User: How can an antibody grip a site that mixes exposed strand backbone, charged side chains and small hydrophobic patches? The target is the biotin carboxyl carrier protein of acetyl-CoA carboxylase from an Acidobacteriota bacterium.

Target: MDFDDITRILDLMREHELAEFELERDDFKLRLRKQGPAGDGGDEDVAFAIVKSPIVGTFYRAPEPGAAPYADVGQVVKKGQTLCVIEAMKLMNEITADTDGEVVKVYVENAQSVQYGERLFAIKPR

Starting Fv: VH: EVQLVESGGGLVQPGGSLRLSCAASGLTFRGQHMSWVRQAPGKGLEWVSVFNGFGSTYNADSVKGRFTISRDNSKNTLYLQMNSLRAEDTAVYYCARIGMGGTLDVWGQGTTVTVSS VL: DIQMTQSPSSLSASVGDRVTITCRASQSIGKDLNWYQQKPGKAPKLLIYAASKLLSGVPSRFSGSGSGTDFTLTISSLQPEDFAIYYCQELNKDTYEITFGPGTKVDIK

Model: It must cover nonpolar surface while replacing the hydrogen bonds that polar groups make with water. The structures and binding effects here are computed and would need experimental confirmation. Antibody residues are marked heavy or light and numbered sequentially along each chain.

User: The first candidate is heavy G99V + light K93R. In CDR-H3, the heavy Gly99 backbone hydrogen-bonds to target Tyr60; in CDR-L3, light Lys93 forms a salt bridge with target Glu87 and touches Met89. Is affinity gained or lost?

Model: It is predicted to lose affinity, so the starting Fv remains the working design. Light Arg93 keeps the bridge and shifts to target Lys90. Heavy Val99 loses the hydrogen bond and replaces heavy Gln32 and Arg97 against target Ala111, which suggests crowding.

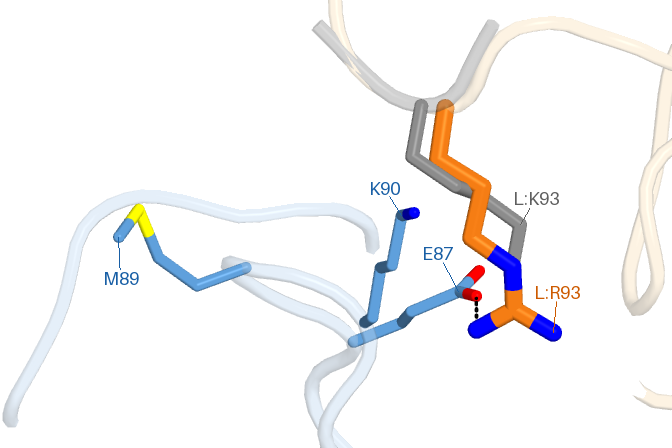
Light K93R is shown with the old side chain gray, the new one orange, and target Glu87, Met89 and Lys90 blue. The close-ups each come from a single predicted structure, whose polar contacts are dashed; the text follows the consensus of the predictions, so the two can differ.

User: Heavy Gly31 in CDR-H1 makes two backbone hydrogen bonds to target Ser113, while heavy Gly55 in CDR-H2 has no lasting contact. Does heavy G31T + G55H outperform the working design?

Model: No, it is predicted to underperform. Heavy Thr31 engages target Gln112 but gives up one bond to Ser113, and heavy His55 adds no contact. Glycine may fit this strand more closely.

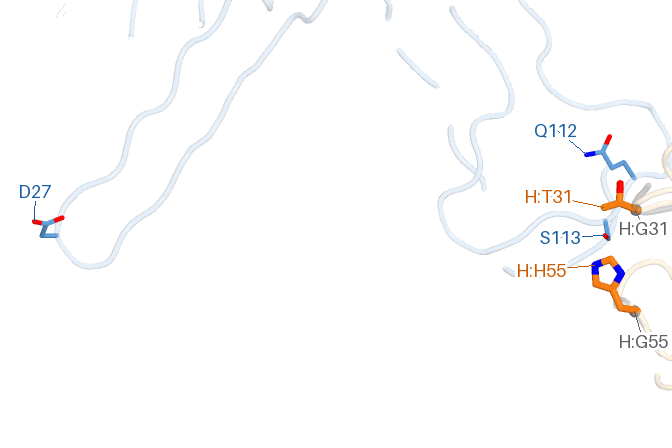
Heavy G31T + G55H appears with target Asp27, Gln112 and Ser113.

User: The heavy Gly53 and Gly99 backbones bond to target Ser113 and Tyr60, respectively. True or false: heavy G53R + G99K would favor binding.

Model: False; it is expected to strongly disfavor binding. No reliable binding arrangement emerges, possibly because long, charged side chains cannot fit where the backbone approaches so closely.

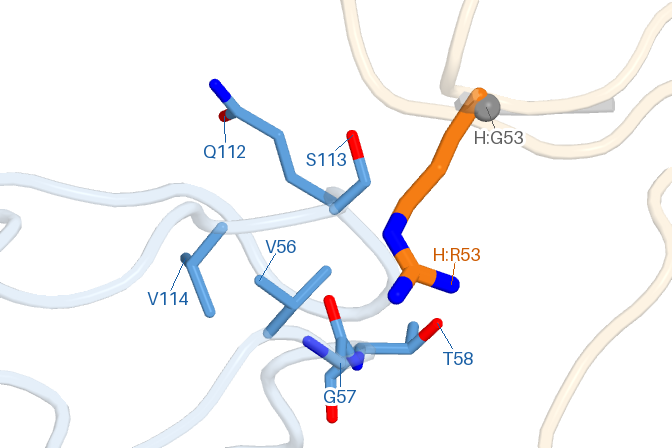
Heavy G53R is overlaid on the working design's pose near target Val56, Thr58 and Ser113.

User: Light framework Tyr49 hydrogen-bonds to target Glu64 and rests against Pro65; light Asp94 in CDR-L3 touches target Met89. Is light Y49D + D94P a stronger binder?

Model: No, it is modelled as weaker. Light Pro94 still meets target Met89, but light Asp49 has no steady partner, and light Leu55 also leaves target Pro65. Uncovering that proline and putting an acid near target Glu64 probably both hurt.

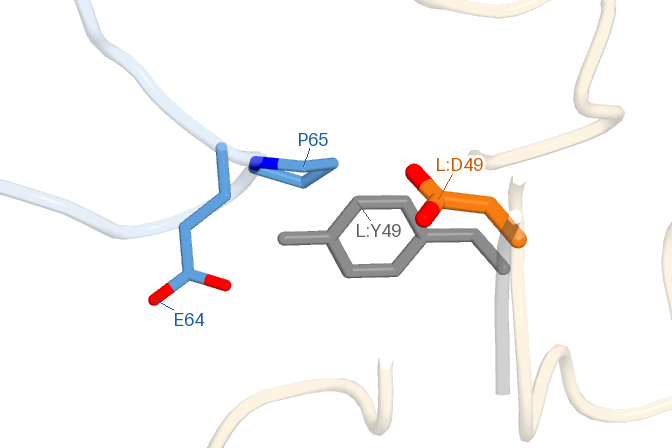
Light Y49D is shown beside target Glu64 and Pro65.

User: Heavy Phe54 in CDR-H2 lies across target Val56, Gly57 and Ser113; light Tyr96 in CDR-L3 hydrogen-bonds to target Thr58. Judge heavy F54N + light Y96R: does binding drop?

Model: Yes, predicted binding drops sharply. The complex is too uncertain to assign contacts, though removing two aromatic rings from the interface is a plausible cause.

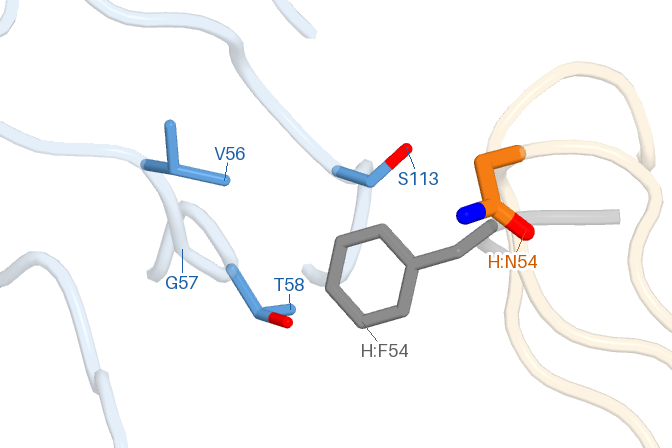
Heavy F54N appears with target Val56, Gly57, Thr58 and Ser113.

User: Heavy R30N + F54N pairs that same phenylalanine edit with one at heavy Arg30, which only grazes target Gln112. Does this weaken the interaction?

Model: Yes, the computed interaction weakens greatly, despite a new salt bridge from light Asp32 to target Lys90. Heavy Asn30 still grazes target Gln112, while heavy Asn54 merely brushes target Ser113. Both candidates with heavy F54N fare badly, suggesting that a small amide cannot replace the ring's broad packing.

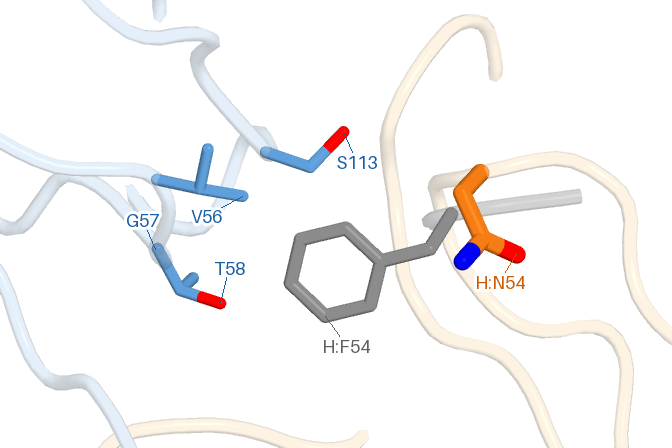
Target Val56, Gly57, Thr58 and Ser113 are drawn around heavy F54N.

User: Heavy R30Y + G31E changes the arginine beside target Gln112 and the glycine bonded to target Ser113. Does it gain or lose affinity?

Model: It loses a great deal of predicted affinity, with no dependable placement on the target. Glutamate may disturb the close backbone pairing, though the tyrosine could also contribute.

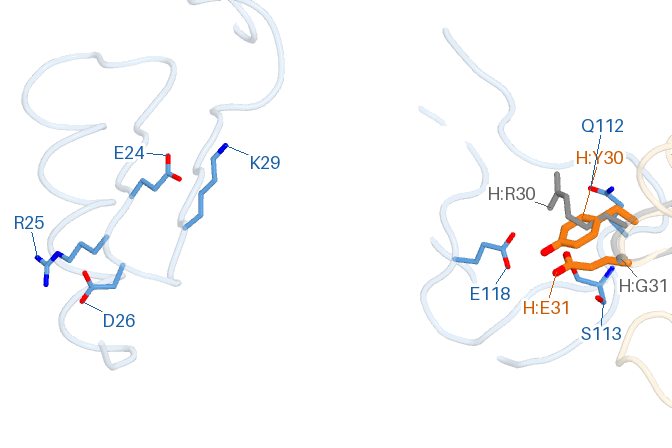
Heavy R30Y + G31E is shown with target residues including Gln112, Ser113 and Glu118.

User: Heavy Thr28 in CDR-H1 hydrogen-bonds to target Glu109 through both backbone and side chain; heavy Gly101 in CDR-H3 skims target Glu87 and Met92. Does heavy T28L + G101D outperform the working design?

Model: No, its modelled binding is poorer. Heavy Leu28 keeps the backbone bond but trades the hydroxyl's bond for packing. Heavy Asp101 brings negative charge close to target Glu87, probably causing repulsion.

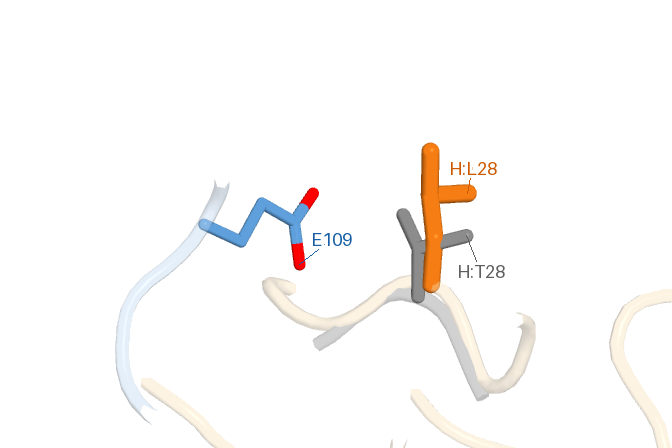
Heavy T28L is shown beside target Glu109.

User: Heavy R30W + light Y49A replaces the arginine near target Gln112 and the tyrosine against target Glu64 and Pro65. True or false: this would favor binding.

Model: False; binding is predicted to be far weaker. No trustworthy contacts can be read. Losing the tyrosine ring may hurt again, and the bulky tryptophan could add strain.

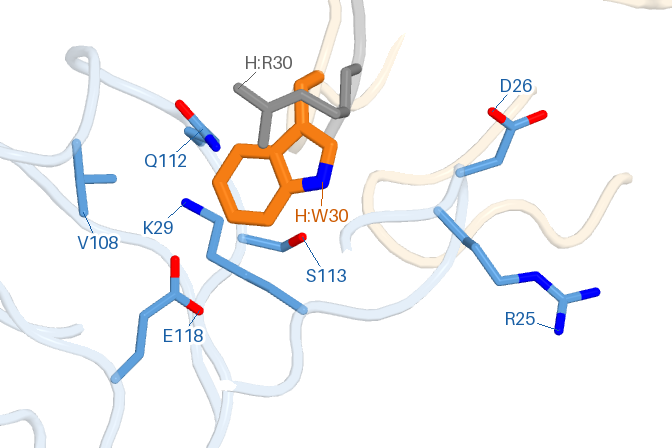
Heavy R30W is overlaid on the working design's pose near target Arg25, Gln112 and Glu118.

User: Heavy Thr103 in CDR-H3 has no stable contact, while light Lys93 pairs with target Glu87 and touches Met89. Is heavy T103I + light K93Y a stronger binder?

Model: Yes, it is predicted to be stronger and becomes the working design. Heavy Ile103 reaches target Pro65. Light Tyr93 gives up the old salt bridge and lies against target Lys90, which now pairs with light Asp32. Added nonpolar contact and the replacement bridge likely help, but neither edit can be credited alone.

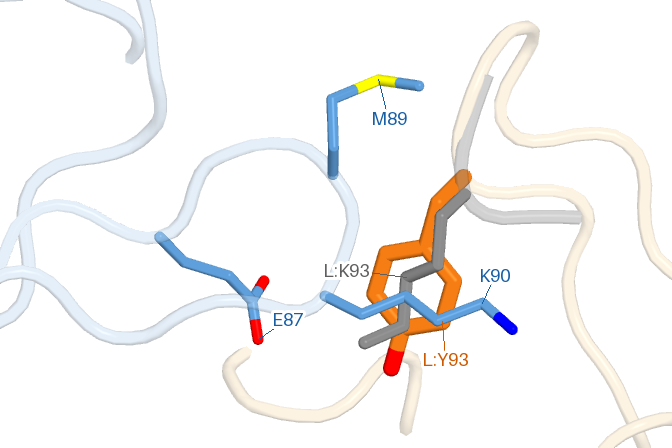
Light K93Y appears with target Glu87, Met89 and Lys90.

User: Heavy G53S + light Y93L alters the glycine bonded to target Ser113 and the new tyrosine against target Lys90. Judge this candidate: does binding drop?

Model: Yes, computed binding drops steeply, and the binding geometry is unresolved. Even serine may be too large at heavy position 53, although losing the light-chain ring could matter too.

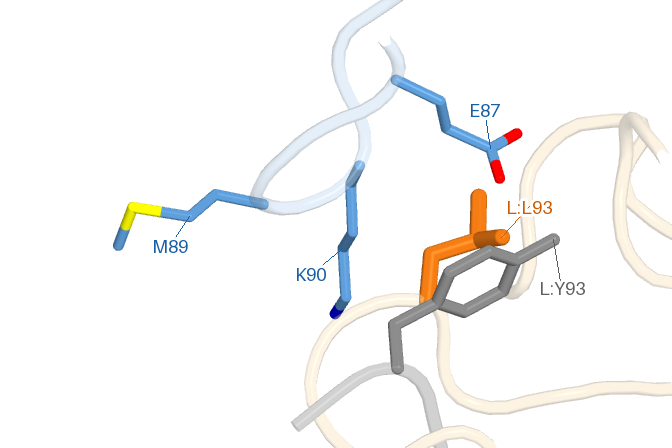
Light Y93L is shown near target Glu87, Met89 and Lys90.

User: Heavy Leu27 in CDR-H1 hardly reaches target Glu109, and heavy Gly53 still bonds to target Ser113. Does heavy L27M + G53H weaken the interaction?

Model: Yes, it is expected to weaken severely, with no convincing bound arrangement. Three different replacements of heavy Gly53 accompany large losses. Each came with another edit, but together they suggest a need for glycine's size or backbone flexibility.

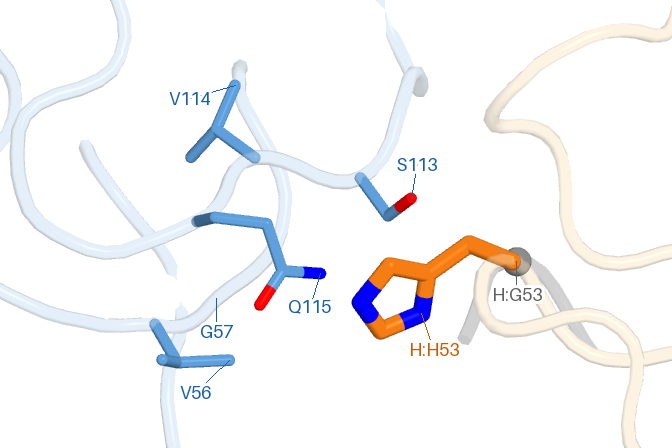
Heavy G53H is overlaid on the working design's pose near target Val56, Gly57 and Ser113.

User: Heavy Phe29 in CDR-H1 has no persistent target contact, and the heavy Gly101 backbone now hydrogen-bonds to target Glu87. Does heavy F29L + G101Y gain or lose affinity?

Model: It gains predicted affinity, and both edits join the working design. Heavy Tyr101 keeps the backbone bond and covers target Pro65 and Met92, while the heavy Arg30 backbone gains a bond to target Gln112. A neutral ring plausibly suits this patch better than aspartate did. Heavy Leu29 makes no contact but might act through loop shape.

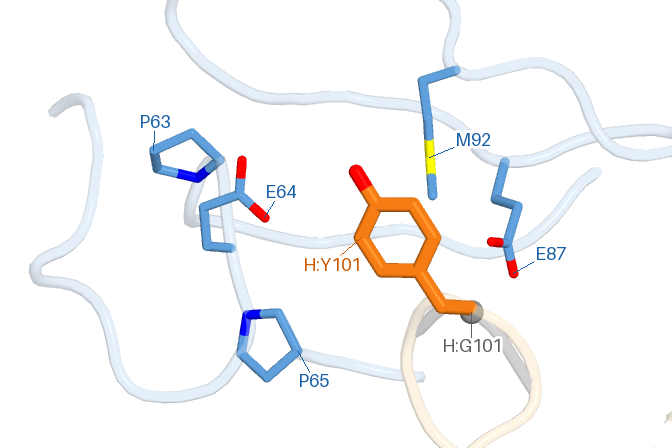
Heavy G101Y appears with target Pro63, Glu64, Pro65, Glu87 and Met92.

User: Heavy Arg30 has that backbone bond to target Gln112, and light Tyr93 now rests against target Glu87 and Lys90. Does heavy R30T + light Y93H outperform the working design?

Model: No, they are predicted to perform alike, so the working design stays. Heavy Thr30 retains the backbone bond, and light His93 still meets target Lys90, which probably explains the tolerance.

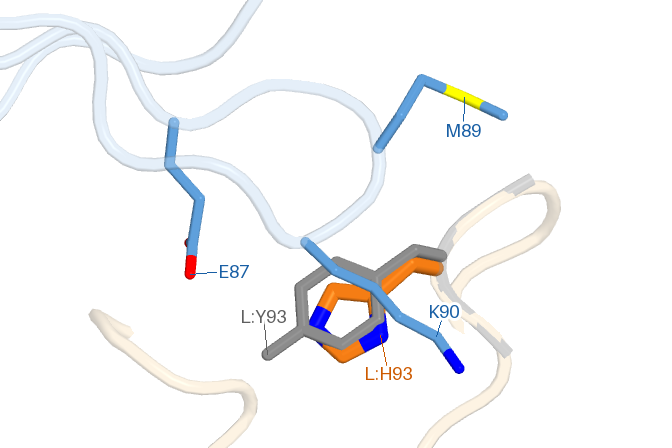
Light Y93H is shown with target Glu87, Met89 and Lys90.

User: Which design is best overall?

Model: The one carrying heavy F29L + G101Y + T103I and light K93Y. It is predicted to bind far better than the start, with a confidently modelled interface.

Final Fv: VH: EVQLVESGGGLVQPGGSLRLSCAASGLTLRGQHMSWVRQAPGKGLEWVSVFNGFGSTYNADSVKGRFTISRDNSKNTLYLQMNSLRAEDTAVYYCARIGMYGILDVWGQGTTVTVSS VL: DIQMTQSPSSLSASVGDRVTITCRASQSIGKDLNWYQQKPGKAPKLLIYAASKLLSGVPSRFSGSGSGTDFTLTISSLQPEDFAIYYCQELNYDTYEITFGPGTKVDIK

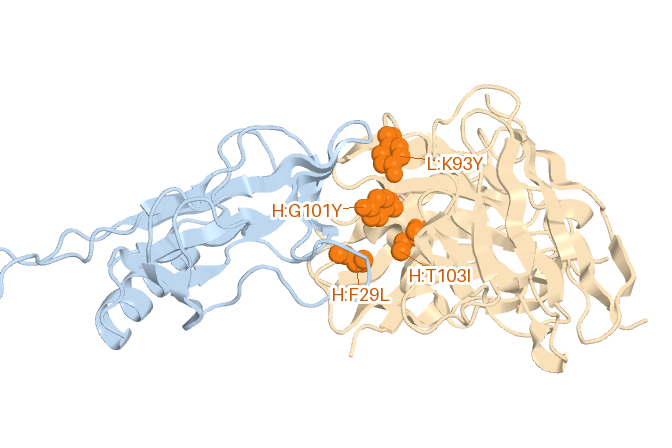
The final complex shows the target in pale blue and the antibody in pale orange, with changed side chains as orange spheres.

User: What does this target want from a binder?

Model: The predictions favor close backbone contact along the target strands: heavy Gly31 and Gly53 at target Ser113, and heavy Gly99 at target Tyr60, with heavy Phe54 spread over target Val56 and Gly57. Polar side chains complete the fit, with heavy Thr28 at target Glu109, and heavy His33 and light Tyr96 at target Thr58.

They also favor hydrophobic or aromatic cover around target Pro65 and Met92, supplied by heavy Met100, Tyr101 and Ile103 and light Tyr49. Target Lys90 appears to suit a ring at light position 93, with light Asp32 as its charge partner.

Because the edits came in pairs, these preferences are inferences. The predictions argue against enlarging those three glycines, removing the rings of heavy Phe54 or light Tyr49, or placing acids beside target Glu64 and Glu87.